A tryptophan, set in a β-strand that runs beside a helix, is the most distinctive residue of the site considered here on a Fis family transcriptional regulator. The binder is a 78-residue miniprotein. All structures and binding effects described below are predicted by computation, and none has been measured in an experiment.

Target sequence: MARTSGNMAPQRTPTQKGLMAASKRKYAGIERELIRTLTDACETAKSEIVGFQWLTHDVDYERFPQSLSVTWMFDTEANKAKALACADKARMLALTLAAFEEVGISVTRTADHVTFSVEQPARGKRGQGH

Starting binder sequence: NGPFEPFLELFVPLPNGDYASLEIQRRLYRDRRGRWRYAYRAKVIVFKNGRIKILIYPQQDDAEDLVRLFYRIVREVQ

Predicted starting complex, target first:
């Protein structure tokens, strides 16, 4: 049962691979720029926001930019709660938005891509064994 | 205060082409007591199962903490 409207397999098959490769290169450049702009946001926030410790972002290549998630990590729940109750929350959202805009990433609502969390102590099942 | 410069890079391959990497940069700065010190910042990249997670650690004074943190992350994603 061969099908072949054109046995163009050798010459046409690269088309789909080429599109995937171009897509990967596009996202690789965006990743590098986003790392840079989020690093700048992170350094700014460290100097301004009490208890802020580090920033993470997580992305699924296959669902970009919808899957883009940025987490602002705090040392304690108390410091996180204080920051979220004052202008620091709006500041972190603004810094995140600026980082996205500098790279050319458009999202519908920045807050949907931002989470605030507290650093977990070192843990897992590795206490005794390590 | 000096510019950030490369200090340490570590790369750990994981199964199935996944990986984790650490990049630490450092700069010279003057602390509150007038002493010259190094500040370190880091990024950790975890590529696993088609997802990328990047942890960005702003300036801190202890590079060994960053290295220990990296290897803890590596153990947790395995």
């Amino acid at each position: 049962m061969a099908r072949t409207s054109g046995n163009m397999a050798p010459q046409r098959t690269p088309t789909q691979k080429g599109l995937m490769a171009a897509s990967k290169r596009k996202y690789a450049g965006i990743e590098r720029e986003l790392i840079r702009t989020l690093t700048d946001a992170c350094e700014t926030a460290k100097s301004e926001i009490v208890g802020f410790q580090w920033l993470t972002h997580d992305v699924d290549y296959e669902r970009f930019p919808q899957s883009l998630s940025v987490t602002w990590m705090f040392d304690t729940e108390a410091n996180k709660a204080k920051a979220l109750a004052c202008a620091d929350k709006a500041r972190m959202l603004a810094l995140t938005l600026a980082a996205f805009e500098e790279v050319g990433i458009s999202v519908t609502r920045t807050a949907d891509h931002v989470t605030f969390s507290v650093e977990q102590p070192a843990r897992g099942k590795r206490g005794q064994g390590h | 205060n000096g510019p950030f410069e490369p200090f340490l890079e570590l790369f750990v391959p994981l199964p199935n082409g996944d990986y984790a990497s650490l990049e630490i940069q450092r700069r010279l700065y003057r602390d509150r007591r007038g002493r010259w010190r190094y500040a370190y910042r880091a990024k950790v990249i975890v590529f696993k199962n088609g997802r990328i997670k990047i942890l960005i650690y702003p300036q801190q004074d202890d590079a060994e903490d960053l290295v220990r943190l990296f290897y803890r992350i590596v153990r947790e994603v395995q």

The binder's fourth strand pairs with the target strand that carries this tryptophan, Trp54. Backbone hydrogen bonds join binder Ile52, Ile54 and Ile56 to target Val59, His57 and Leu55, while the binder's third strand faces the target helix. Every mutation is made in the binder, and each mutant is compared with the baseline, the best design up to that point.

## Ile54→Val

Binder Ile54 rests against target Ile35 and His57, and valine shortens it by a carbon. Computed binding goes up sharply, and the mutant becomes the baseline. Val54 keeps these contacts and the backbone pairing, while binder Leu55 now reaches target Trp54. The smaller side chain may let the paired strands settle together more comfortably.

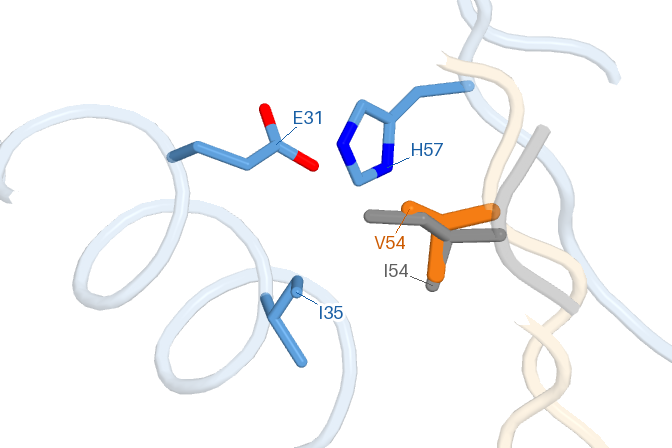
Ile54→Val, with the old side chain in gray, the new one in orange, and target Glu31, Ile35 and His57 in blue. Here and below, any dashes link polar atoms that lie close in one sampled model; the text follows the consensus of the predictions, so the two can differ.

## Val54→Ser

Small, polar serine replaces the valine that touches target Ile35 and His57. The mutation is expected to hurt badly. Ser54 keeps the backbone pairing and adds a hydrogen bond to His57, and binder Arg51 gains a salt bridge to target Asp60, but contact with Ile35 disappears. The polar gains apparently cannot replace nonpolar packing against the helix.

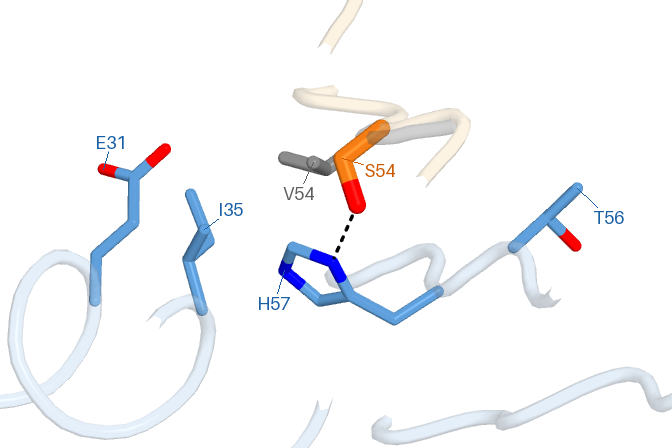
Val54→Ser beside target Glu31, Ile35, Thr56 and His57.

## Val54→Ala

Alanine removes the methyl branches of Val54, which lies against target Ile35 and His57. Computed binding goes down. Ala54 still touches and pairs with His57 but falls short of Ile35, and binder Gln59 loses its backbone hydrogen bond to target Glu43. Alanine is probably too small to fill this space.

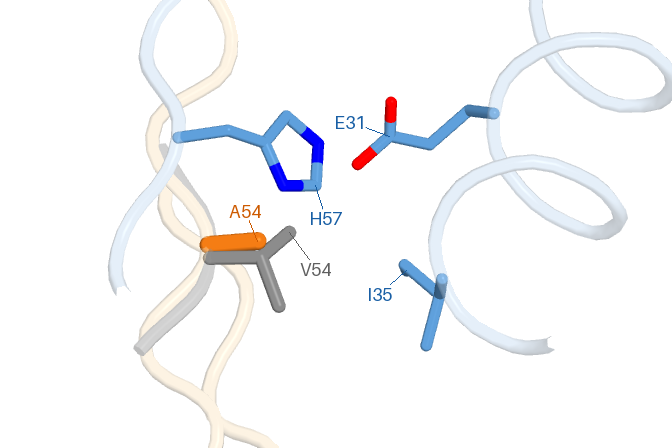
Val54→Ala with target Glu31, Ile35 and His57.

## Arg68→Leu

Arg68, in the binder's helix, has no lasting contact with the target and is exchanged for leucine. Computed binding stays about level, so arginine remains. Leucine also fails to engage the target, which likely explains why losing the charge matters so little.

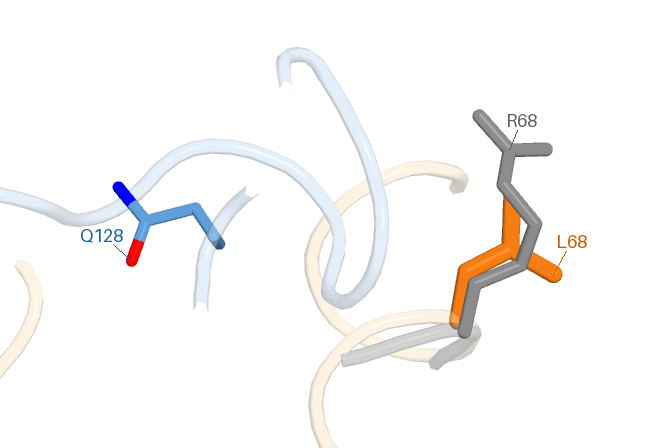
Arg68→Leu, shown with target Gln128.

## Pro58→Ala

Pro58, in the loop after the binder's fourth strand, nestles among target Cys42, Lys46, Gln53 and Trp54. With alanine in its place, computed binding goes down steeply. The binder can no longer be placed reliably, so no new contacts can be assigned. The proline ring plausibly both fills the space between the target's helix and strand and stiffens the binder's loop.

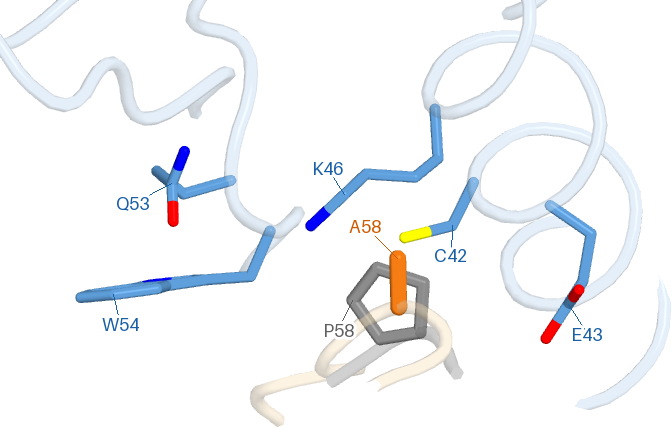
Pro58→Ala among target Cys42, Glu43, Lys46, Gln53 and Trp54.

## Phe47→Ile

Isoleucine replaces Phe47, a third-strand residue with no persistent target contact in the baseline. This is expected neither to help nor to hurt, and it is not adopted. Ile47 is equally uninvolved. Binder Leu55 loses its contact with target Trp54, suggesting that this particular contact contributes little.

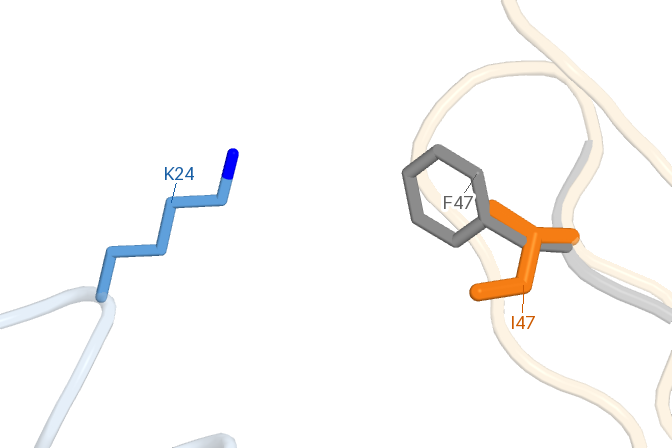
Phe47→Ile, shown with target Lys24.

## Val54→Thr

Threonine nearly matches the shape of Val54, the binder residue against target Ile35 and His57, but trades a methyl for a hydroxyl. Computed binding goes down by a wide margin. Thr54 retains valine's contacts, although binder Ile52 and Ile56 stop packing against target Tyr61 and Leu55, respectively. The likely cost is partial burial of a polar group. Together with isoleucine, serine and alanine, this points to a space that is both tight and hydrophobic.

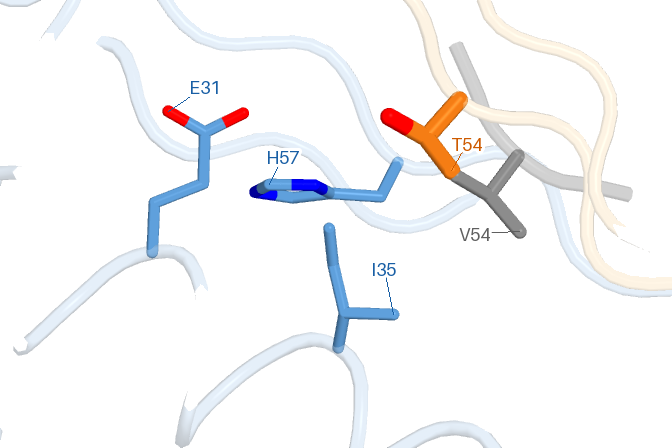
Val54→Thr beside target Glu31, Ile35 and His57.

## Pro58→Asn

Asparagine puts a polar amide where binder Pro58 meets target Cys42, Lys46, Gln53 and Trp54. It is expected to hurt severely, and the modelled complex is too uncertain for contacts to be read. Asparagine often suits turns, but like alanine it lacks the rigid ring that this position seems to need.

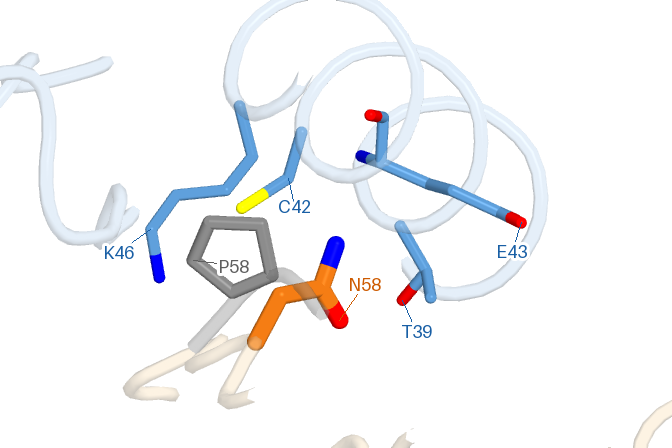
Pro58→Asn, with the old binder laid onto the new pose, near target Thr39, Cys42, Glu43 and Lys46.

## Lys43→Val

Lys43, on the binder's third strand, only grazes target Ile35 in the baseline. Changing it to valine is expected to help, and the mutation is carried forward with Val54. Val43 now packs against Ile35, and nearby binder Arg41 forms a salt bridge with target Glu43. A β-branched, nonpolar residue favors strand geometry and probably offers Ile35 a better surface than a flexible, charged lysine does.

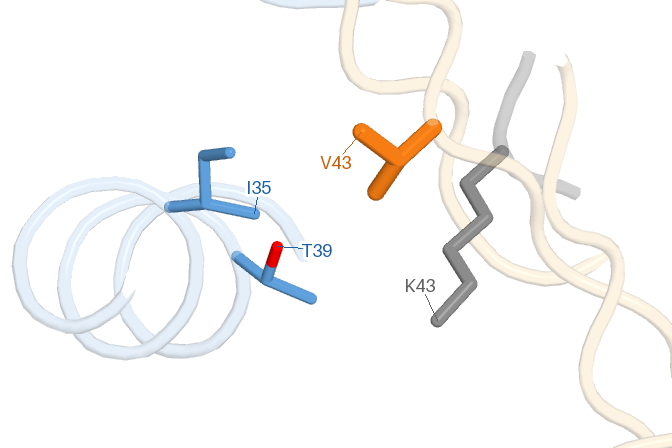
Lys43→Val with target Ile35 and Thr39.

## Glu9→Val

Glu9, on the binder's first strand, brushes target Gly6 and Asn7 and is changed to valine. Computed binding is essentially unchanged, and the baseline stands. The binder shifts its position, and Val9 makes only glancing contact with target Pro14. Such light contacts near the target's N-terminus appear to count for little.

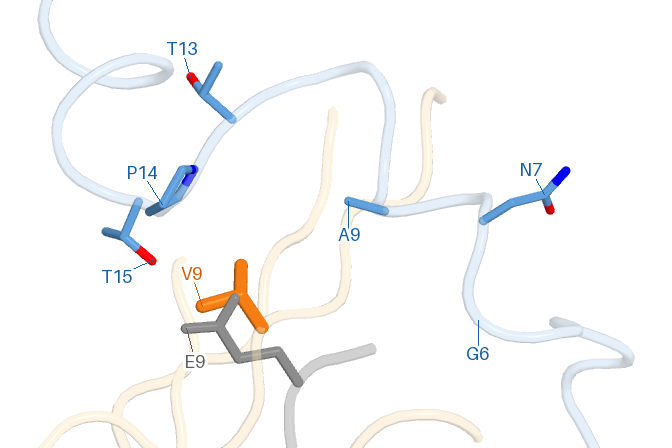
Glu9→Val with target Gly6, Asn7, Ala9, Thr13, Pro14 and Thr15.

## Pro6→Arg

Also on the first strand, Pro6 has no stable partner on the target and gives way to arginine. No appreciable change in binding is predicted, so proline stays. Despite its length and charge, Arg6 finds no stable partner either. Binder Ile52 loses contact with target Glu31, at no evident cost.

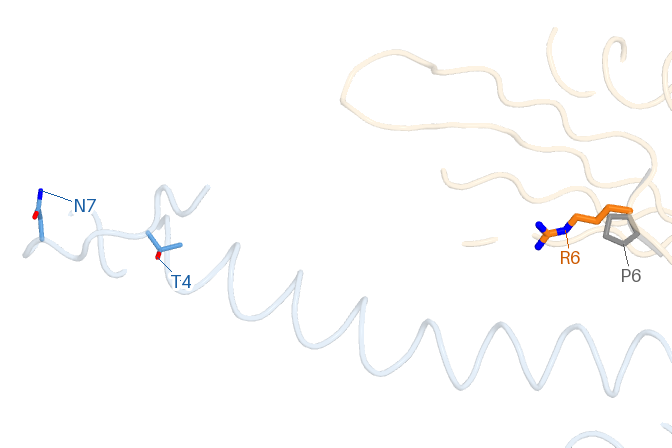
Pro6→Arg, shown with target Thr4 and Asn7.

## Ile56→Trp

Binder Ile56 pairs with the backbone of target Leu55 and fits its side chain among target Leu38, Thr39, Cys42 and Leu55. When tryptophan replaces it, computed binding goes down drastically, and no dependable arrangement of the complex emerges. The indole is probably too large for this pocket between helix and strand, and may disrupt the strand pairing.

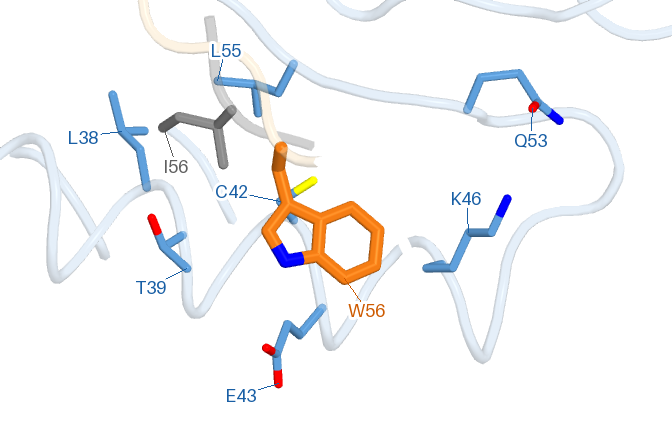
Ile56→Trp among target residues including Leu38, Thr39, Cys42 and Leu55.

## Leu55→Tyr

Binder Leu55, on the opposite face of the fourth strand from Val54 and Ile56, touches target Trp54 and is mutated to tyrosine. Computed binding goes up, and Tyr55 joins Val43 and Val54 in the baseline. The binder shifts, Tyr55 lies against target Thr56 instead, and Val54 loses a backbone hydrogen bond to that threonine. A flat ring may cover the neighbouring strand better, although the shift makes the cause hard to isolate.

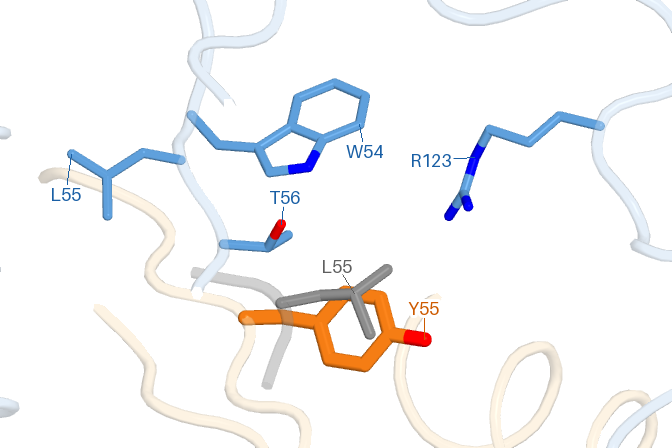
Binder Leu55→Tyr with target Trp54, Leu55, Thr56 and Arg123.

## Lys48→Arg

Lys48, on the binder's third strand, makes no sustained target contact, and arginine preserves its charge. The expected effect on binding is neutral, and lysine is retained. Arg48 does not engage the target either, as suits a conservative exchange outside the interface.

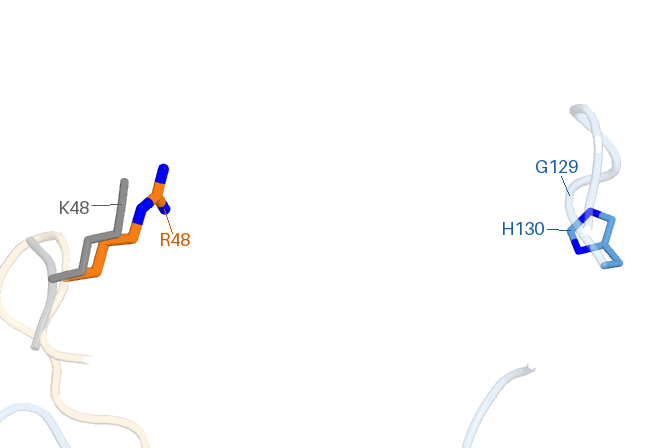
Lys48→Arg, shown with target Gly129 and His130.

## Glu76→Thr

Glu76, near the end of the binder's helix, leans on target Lys125 and is replaced by the shorter, uncharged threonine. Computed binding holds roughly steady, leaving the baseline in place. The binder moves, and Thr76 has no regular contact with the target. The contact with Lys125 therefore seems dispensable.

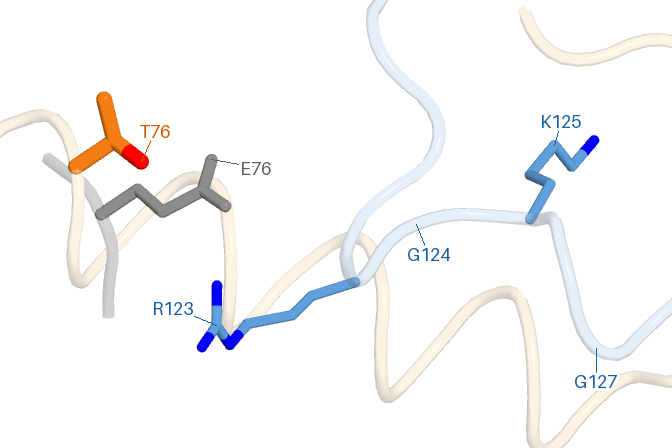
Glu76→Thr with target Arg123, Gly124, Lys125 and Gly127.

## Arg51→Ile

Arg51, early in the binder's fourth strand, forms a salt bridge with target Asp58 and rests on target Asp60. Isoleucine leaves computed binding about where it was and is not taken up. Ile51 loses the salt bridge but still touches Asp60, while binder Lys53 comes into contact with Asp58. The lysine may compensate, or the salt bridge may contribute little to begin with.

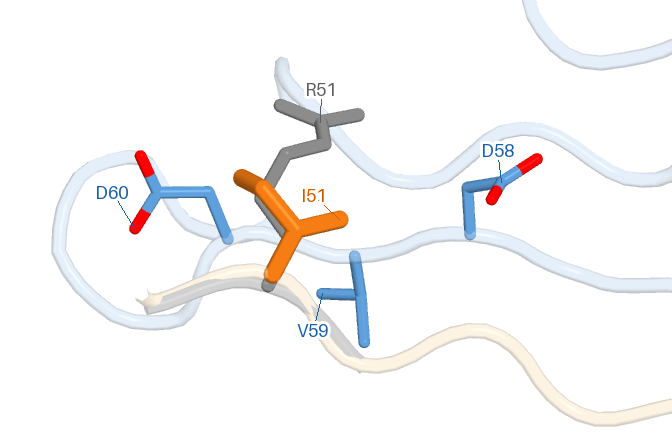
Arg51→Ile beside target Asp58, Val59 and Asp60.

## What the target asks of a binder

The best design overall carries Lys43→Val + Ile54→Val + Leu55→Tyr. Its computed binding is far above that of the start, and its interface is predicted with confidence.

Final binder sequence: NGPFEPFLELFVPLPNGDYASLEIQRRLYRDRRGRWRYAYRAVVIVFKNGRIKVYIYPQQDDAEDLVRLFYRIVREVQ

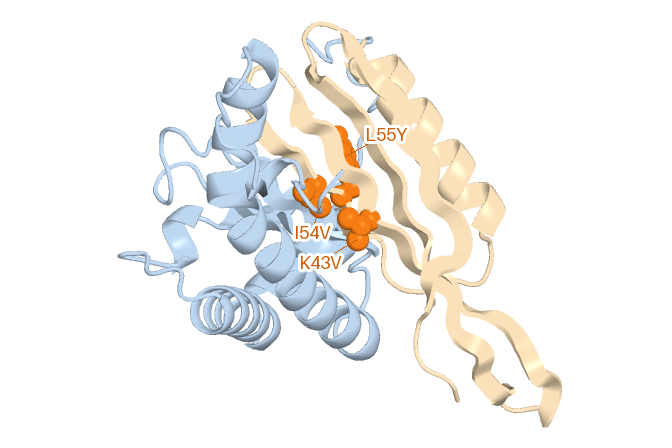
The whole final complex, with the target in pale blue, the binder in pale orange, and the side chains that differ from the start as orange spheres.

The predictions favor a binder that pairs with the target strand through the backbones of Ile52, Val54 and Ile56 and presents closely fitted nonpolar side chains to the target helix. Target Ile35 is best served by valines at binder positions 43 and 54, with Ile45 alongside. Among the residues tried, binder position 56 prefers isoleucine in the pocket by target Leu38 and Cys42, position 58 prefers proline beside target Trp54, and position 55 prefers tyrosine over target Thr56. Binder Arg41 and Gln59 add polar contacts with target Glu43, though neither is tested directly.

The predictions disfavor a hydroxyl at position 54, or a side chain there that is larger or smaller than valine. They also weigh against tryptophan's bulk at 56 and loss of the proline at 58. Peripheral mutations, even removal of the Arg51 salt bridge, make little computed difference, so the modelled interface appears to depend mainly on the fit of its hydrophobic centre.